# A nanobody against a MutS-like N-terminal domain

The target is a MutS-like N-terminal domain-containing protein from Bacteroidota.

Target sequence: MKKNPINKEHYKSFRTIRNKYPGAVVLLKLAGDYTAFGDHAAIIHRLTGHCLSTLPGIGTICSFSFAETDSILHKLVKAGHKVALCEPLEKL

Starting nanobody, numbered sequentially along its chain: EVQLVESGGGLVQPGGSLRLSCAASGRTFSINWMAWFRQAPGQEREFVAGINRGGNILLYADSVRGRFTNSRDNSKNTLYLQMNSLRAEDTAVYYCAAAVSSIVILTFRPEDFDYWGQGTLVTVSS

Co-folded model of the target and the binder:
Amino acid sequence: MKKNPINKEHYKSFRTIRNKYPGAVVLLKLAGDYTAFGDHAAIIHRLTGHCLSTLPGIGTICSFSFAETDSILHKLVKAGHKVALCEPLEKL
Amino acid sequence: EVQLVESGGGLVQPGGSLRLSCAASGRTFSINWMAWFRQAPGQEREFVAGINRGGNILLYADSVRGRFTNSRDNSKNTLYLQMNSLRAEDTAVYYCAAAVSSIVILTFRPEDFDYWGQGTLVTVSS
Repeated sequence: MKKNPINKEHYKSFRTIRNKYPGAVVLLKLAGDYTAFGDHAAIIHRLTGHCLSTLPGIGTICSFSFAETDSILHKLVKAGHKVALCEPLEKL
Repeated sequence: EVQLVESGGGLVQPGGSLRLSCAASGRTFSINWMAWFRQAPGQEREFVAGINRGGNILLYADSVRGRFTNSRDNSKNTLYLQMNSLRAEDTAVYYCAAAVSSIVILTFRPEDFDYWGQGTLVTVSS
């Protein structure tokens, strides 16, 4: 099955949720992965070593599988972050 | 609007097993996350295990990972916690909890959840 690529609508969703929940690291559920954007992606990279990617027109992202979620969420919370898990968000 | 009822608690020896059940009723279609918490005397409620609506994301406290298994039976609207290799420190009242928001702010603390059961006592003792 073909995955939808990460796009500007997903980035807009991230910004909307970030504004609504300041102080939370925002994770969007996208096509079988969680994805973080911008400075939130950098936080995950710093804490877990997960690779960053850069997408034209969007910027820095970090994506990880559902299987990795347990470990990543616990590391974020132990470091003092709240985590906004966004299931399944089509629009805000 | 959502009711949760736990069952299956009891007295068990160290190394033993128990299976807890949480029957959900009411507006169960609105539940996005379910979890087990526990509270020992003099302690705050602590997160034990969590599971999303799809059942494909399973979260566990470090103290129980590998010994406890969270699962759900959607045909019965029931959440299960299989507890193996029980230890004295597992003694607590176990609570079932549910979150109905499409965005769950996860801190692994009780305020993440909107609805709670009454609790079921698990005692692990010789």

Structures and binding effects here all come from computation, not experiment.

The nanobody's CDR3 runs alongside a target strand, with Ser102, Val104 and Leu106 hydrogen-bonding, backbone to backbone, to target Glu87, Leu85 and Val83. Its Ile103 and Ile105 lie against target Tyr21, and CDR1's Trp33 covers target Leu85. CDR2 and Phe108 meet the target helix spanning Phe66 to Val77, where framework Arg65 forms a salt bridge with target Asp70.

Each variant is built on the running best, initially this design, and its substitutions are kept only if it does better.

## 1. T107P and F108Y

The predicted binding call for T107P with F108Y is a large gain. In CDR3, position 107 trades target Lys82 for Val77, while Tyr108 gives up phenylalanine's contacts with target Leu73, His74 and Val77. The binder's Leu106 picks up Leu73. Proline may brace the loop, though neither substitution is tested alone. This becomes the running best.

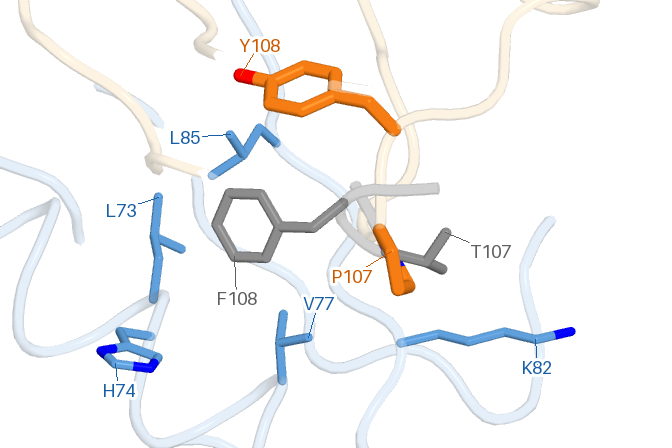
T107P and F108Y near target His74, Val77 and Lys82, with old side chains gray, new ones orange and target residues blue. Each close-up shows one of several predicted models, with close polar atoms joined by dashes; the discussion ignores those that don't recur across predictions.

## 2. N32A and L59M

What N32A and L59M do to predicted binding is weaken it. CDR1's position 32 stays peripheral. In CDR2, Met59 keeps target Leu73 but swaps His74 for Leu85, and binder Asp62 loses its salt bridge to target Lys78. Flexible methionine may sit less snugly against the helix.

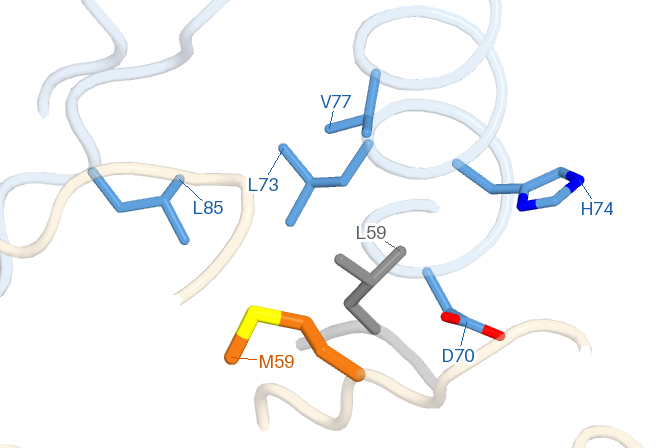
L59M beside target Leu73, His74 and Leu85.

## 3. N52R and V104F

N52R with V104F likely disfavors complex formation. CDR2's Arg52 replaces hydrogen bonds to target Tyr34 and Glu87 with a salt bridge to Glu87, but approaches target Lys29, whose positive charge may offset that benefit. Phe104 keeps the backbone bond to target Leu85 while losing valine's packing there.

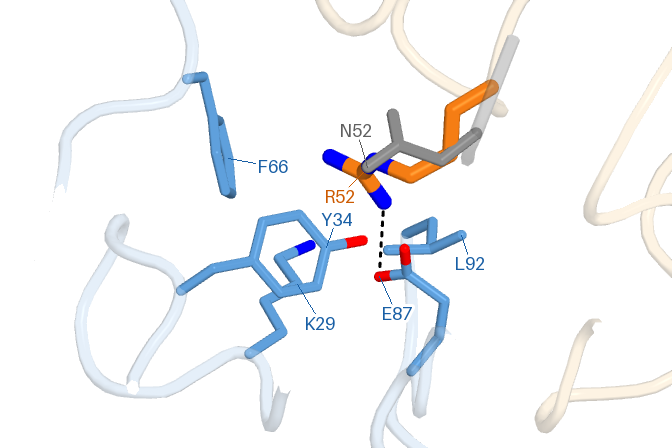
N52R among target Lys29, Tyr34 and Glu87.

## 4. I103M and L106I

For I103M with L106I, the computed call is a loss. Met103 retains target Ile17, Tyr21 and Cys86 and adds Ala84. Ile106 keeps its backbone bond but stops packing against target Leu73 and Val83, perhaps because branching near the backbone shortens its reach.

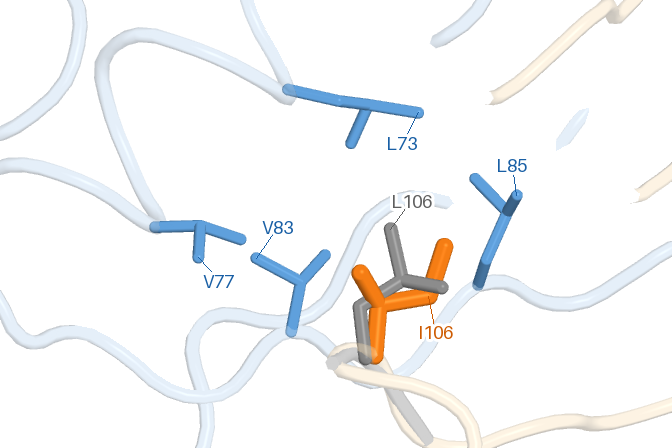
L106I near target Leu73, Val83 and Leu85.

## 5. G54R and L106K

G54R and L106K weaken predicted binding sharply. The complex cannot be modelled reliably, so the new contacts are unknown. Plausibly, lysine's charge suits Leu106's hydrophobic site poorly, and arginine is unwelcome where CDR2's Gly54 grazed target Lys29.

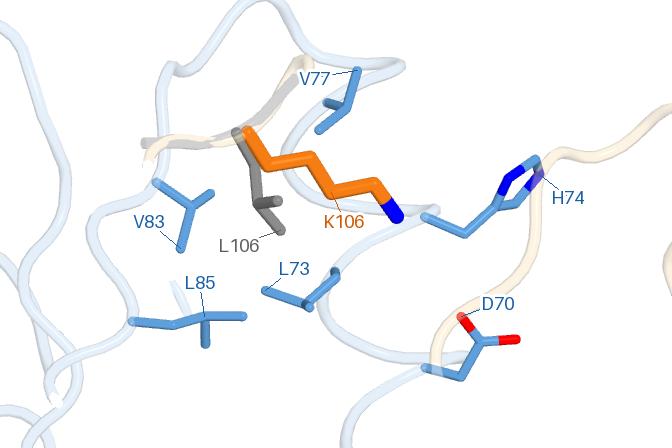
L106K with target Leu73, Val83 and Leu85.

## 6. W33I and L59Y

W33I with L59Y is expected to disfavor the complex. Ile33 loses the hold that tryptophan's broad ring had on target Leu85 and Glu87. Tyr59 keeps target Leu73 and His74 and adds Val77, so the lost ring is the likelier cause.

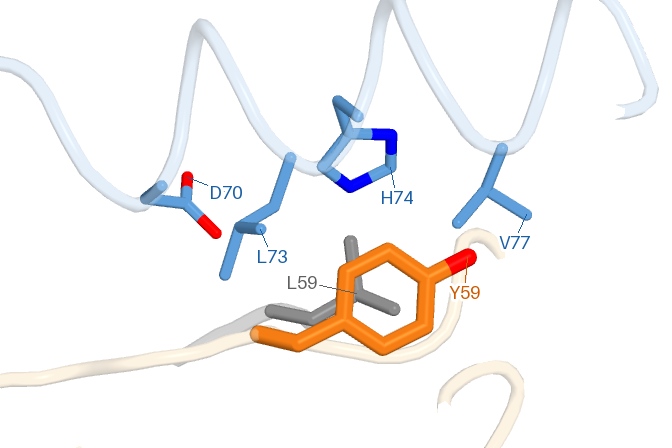
L59Y against target Leu73, His74 and Val77.

## 7. S102A and L106N

The predicted call for S102A with L106N is a large loss. Both positions lose their backbone bonds, to target Glu87 and Val83 respectively, and small, polar Asn106 abandons the hydrophobic contacts with target Leu73 and Leu85. The strand pairing appears to fray at both ends.

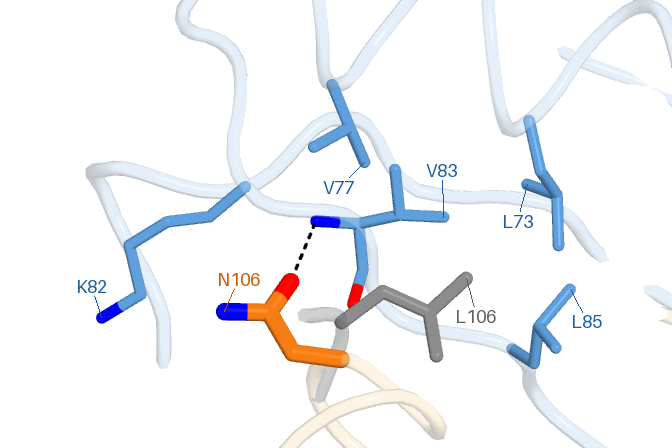
L106N near target Leu73, Val83 and Leu85.

## 8. I57F and L58T

What I57F and L58T do to modelled binding is reduce it. In CDR2, Phe57 settles against target Thr69, Leu73 and Leu85, improving on isoleucine's glancing contact in the running best. Smaller, polar Thr58, however, loses target Tyr34 and Leu85, which may cost more than the ring earns.

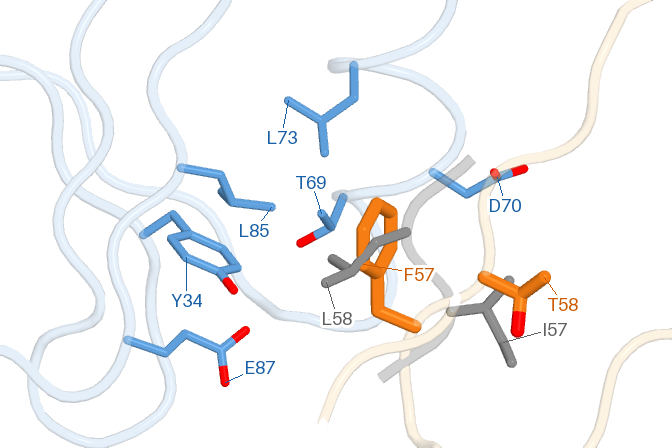
I57F and L58T near target Tyr34, Thr69, Leu73 and Leu85.

## 9. I105H and F113M

I105H with F113M likely disfavors complex formation strongly. No dependable arrangement emerges. Ile105 lay against target Tyr21 and Ala84, a surface that may not suit polar histidine. Phe113 had no lasting target contact but could support CDR3 from within.

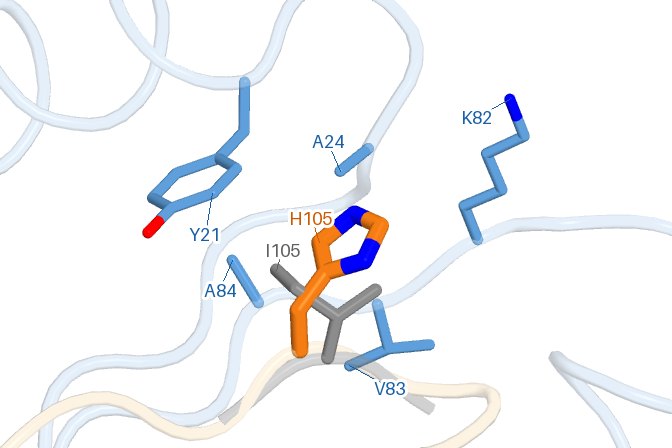
I105H beside target Tyr21 and Ala84.

## 10. S101N and P107S

For S101N with P107S, the computed call is a large loss. Asn101, replacing an unengaged serine, only brushes target Tyr21, and Ser107 loosens proline's contact with target Val77. The binder shifts, its Trp33 leaving target Leu85 and Glu87, consistent with proline having braced the loop.

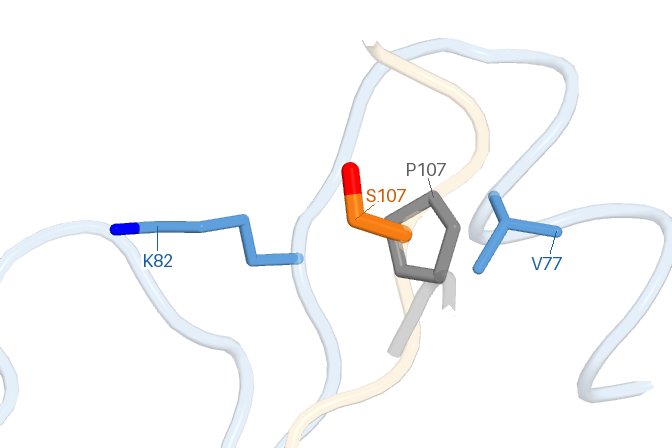
P107S near target Val77 and Lys82.

## 11. I103W and L106W

I103W and L106W greatly weaken predicted binding. Trp103 exchanges target Ile17 for Lys20. Trp106 keeps its backbone bond and target Leu73, but no longer packs against Val83 or Leu85. Tryptophan may be too bulky for either site or both.

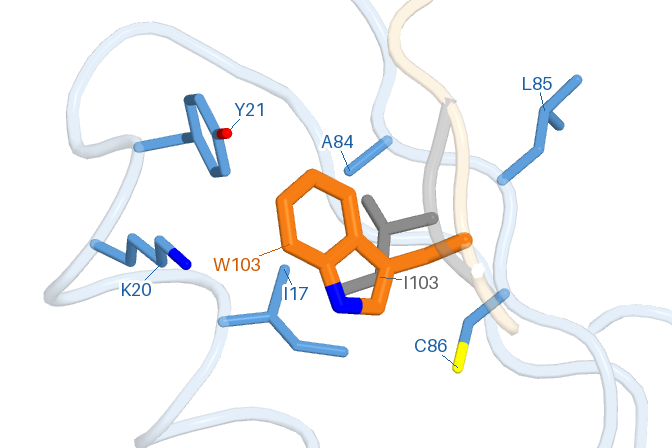
I103W among target Ile17, Lys20, Tyr21 and Cys86.

## 12. I103P and I105K

I103P with I105K likely works against complex formation. The binder docks differently, and neither position keeps a lasting contact, leaving their shared partner, target Tyr21. Proline could distort the paired strand, while lysine puts charge on its hydrophobic face.

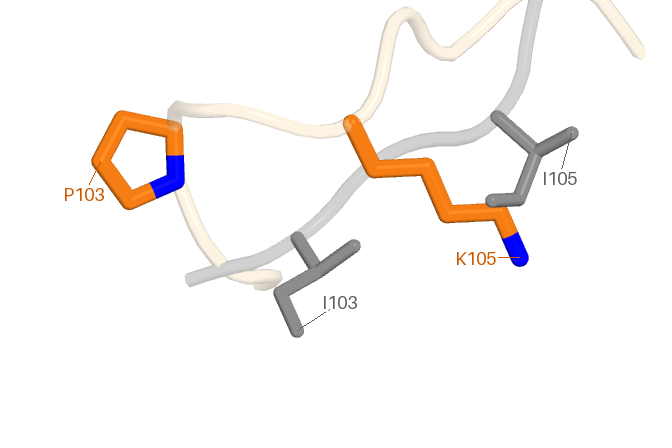
I103P and I105K, with the old binder laid onto the new pose and no target residue close enough to draw.

## 13. N52Q and N56L

The predicted call for N52Q with N56L is a loss. In CDR2, longer Gln52 still hydrogen-bonds to target Tyr34 but no longer to Glu87. Leu56 keeps target Phe66 but cannot replace asparagine's hydrogen bond to target Lys29. Short polar side chains seem better matched here.

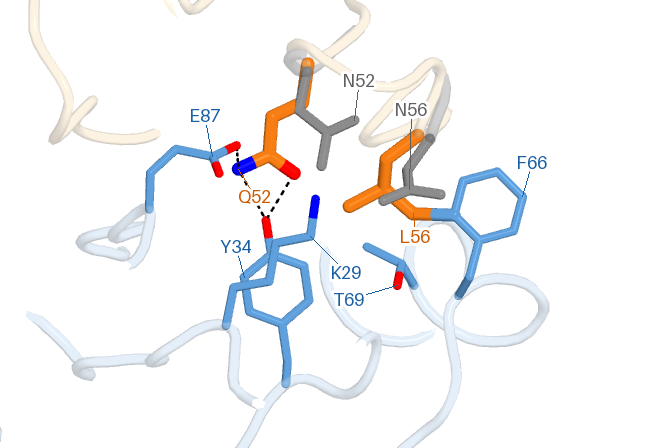
N52Q and N56L near target Lys29, Tyr34, Phe66 and Glu87.

## 14. N32L and W33Y

What N32L and W33Y do to computed binding is weaken it. Leu32 loses a marginal contact, and Tyr33 hydrogen-bonds to target Glu87 but leaves Leu85. Binder Arg53 gains bonds to the target backbone at Glu87 and Pro88, apparently too little to compensate.

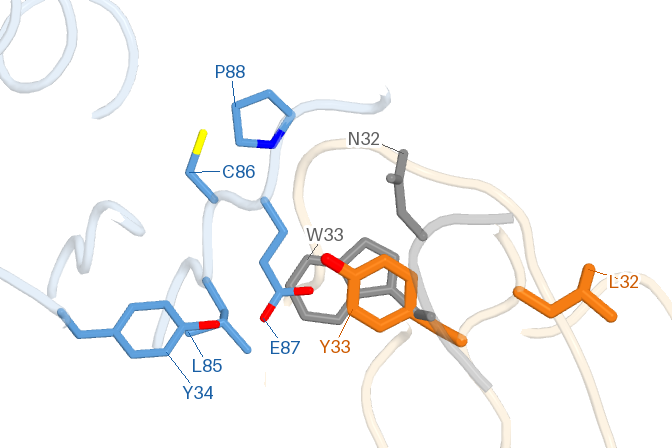
N32L and W33Y near target Leu85, Glu87 and Pro88.

## 15. S102T and L106F

S102T with L106F likely favors complex formation. Both keep their backbone bonds. Thr102 adds packing against target Glu87, and its branched side chain suits a strand. Phe106 retains target Leu73 and trades packing against Val83 and Leu85 for Val77, so its ring may fit the helix better. The credit cannot be divided, and both join the running best.

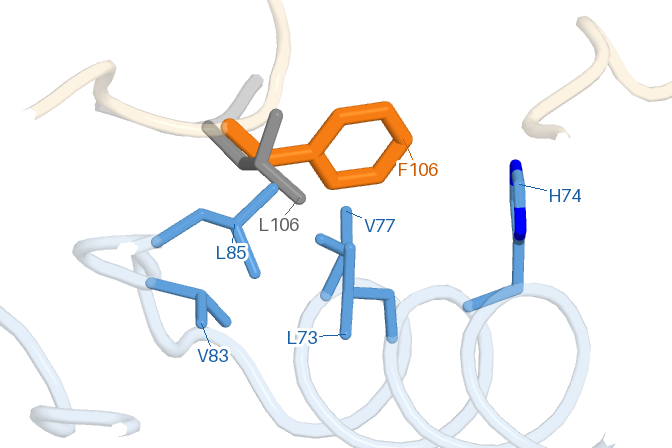
L106F among target Leu73, Val77, Val83 and Leu85.

## 16. I103F and R109N

For I103F with R109N, the predicted call is a large loss. Phe103 keeps target Tyr21 and Cys86 but loses Ile17, suggesting that a flat ring fits worse than branched isoleucine. CDR3's position 109 stays unengaged with either side chain.

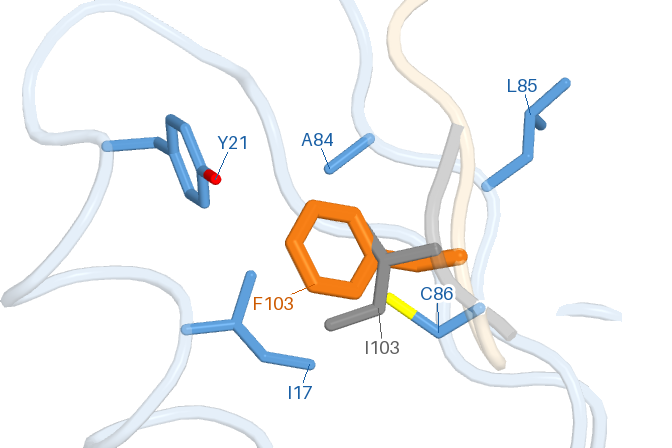
I103F beside target Ile17, Tyr21 and Cys86.

## 17. N56T and I103F

N56T and I103F weaken modelled binding sharply. Thr56 preserves asparagine's contact with target Phe66, while Phe103 again loses target Ile17. The same result with a different companion points toward I103F.

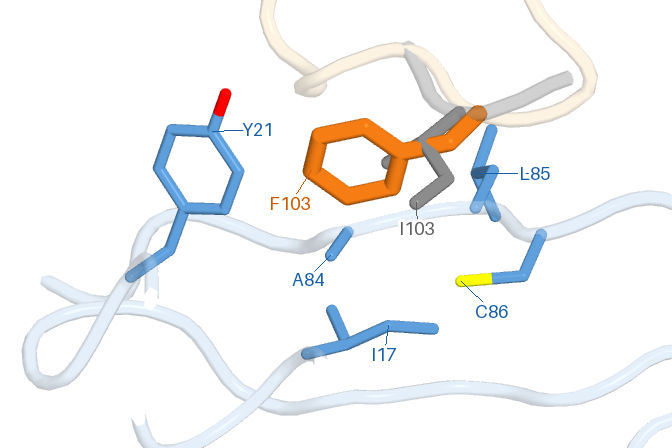
I103F with target Ile17, Tyr21 and Cys86.

## 18. N56T and A99I

N56T with A99I likely leaves complex formation about unchanged. Thr56 still meets target Phe66, and CDR3's position 99 remains unengaged. Binder Trp33 and Val104 lose some packing without evident cost. Threonine thus looks tolerable, further implicating I103F in variant 17. The running best stands.

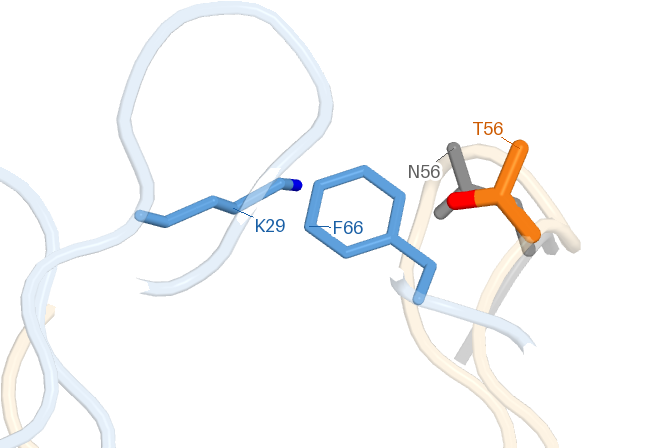
N56T near target Lys29 and Phe66.

## What the predictions favor

The overall best is variant 15, carrying S102T, L106F, T107P and F108Y. It is predicted to bind far better than the start, with a confidently modelled interface.

Final sequence: EVQLVESGGGLVQPGGSLRLSCAASGRTFSINWMAWFRQAPGQEREFVAGINRGGNILLYADSVRGRFTNSRDNSKNTLYLQMNSLRAEDTAVYYCAAAVSTIVIFPYRPEDFDYWGQGTLVTVSS

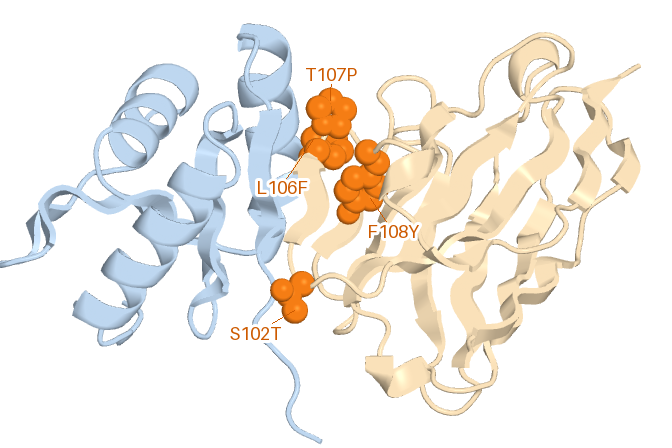
The final complex, target pale blue and binder pale orange, with side chains that differ from the start as orange spheres.

The predictions favor a CDR3 that pairs with the target's Val83 to Glu87 backbone through binder Thr102, Val104 and Phe106. Between these, branched, hydrophobic Ile103 and Ile105 cover target Tyr21, with Ile103 also reaching Ile17. Phenylalanine at 106 and proline at 107 suit the helix around target Leu73 and Val77. Outside CDR3, the favored features are Trp33's broad ring over target Leu85, short polar residues at 52 and 56, aliphatic ones at 57 to 59, and Arg65 opposite target Asp70.

The predictions argue against aromatic rings at 103, polar or charged residues at 105 and 106, tryptophan at 106, smaller residues at 33, and positive charge near target Lys29. Since substitutions came in pairs, these remain inferences, the firmest being to keep isoleucine rather than phenylalanine at 103.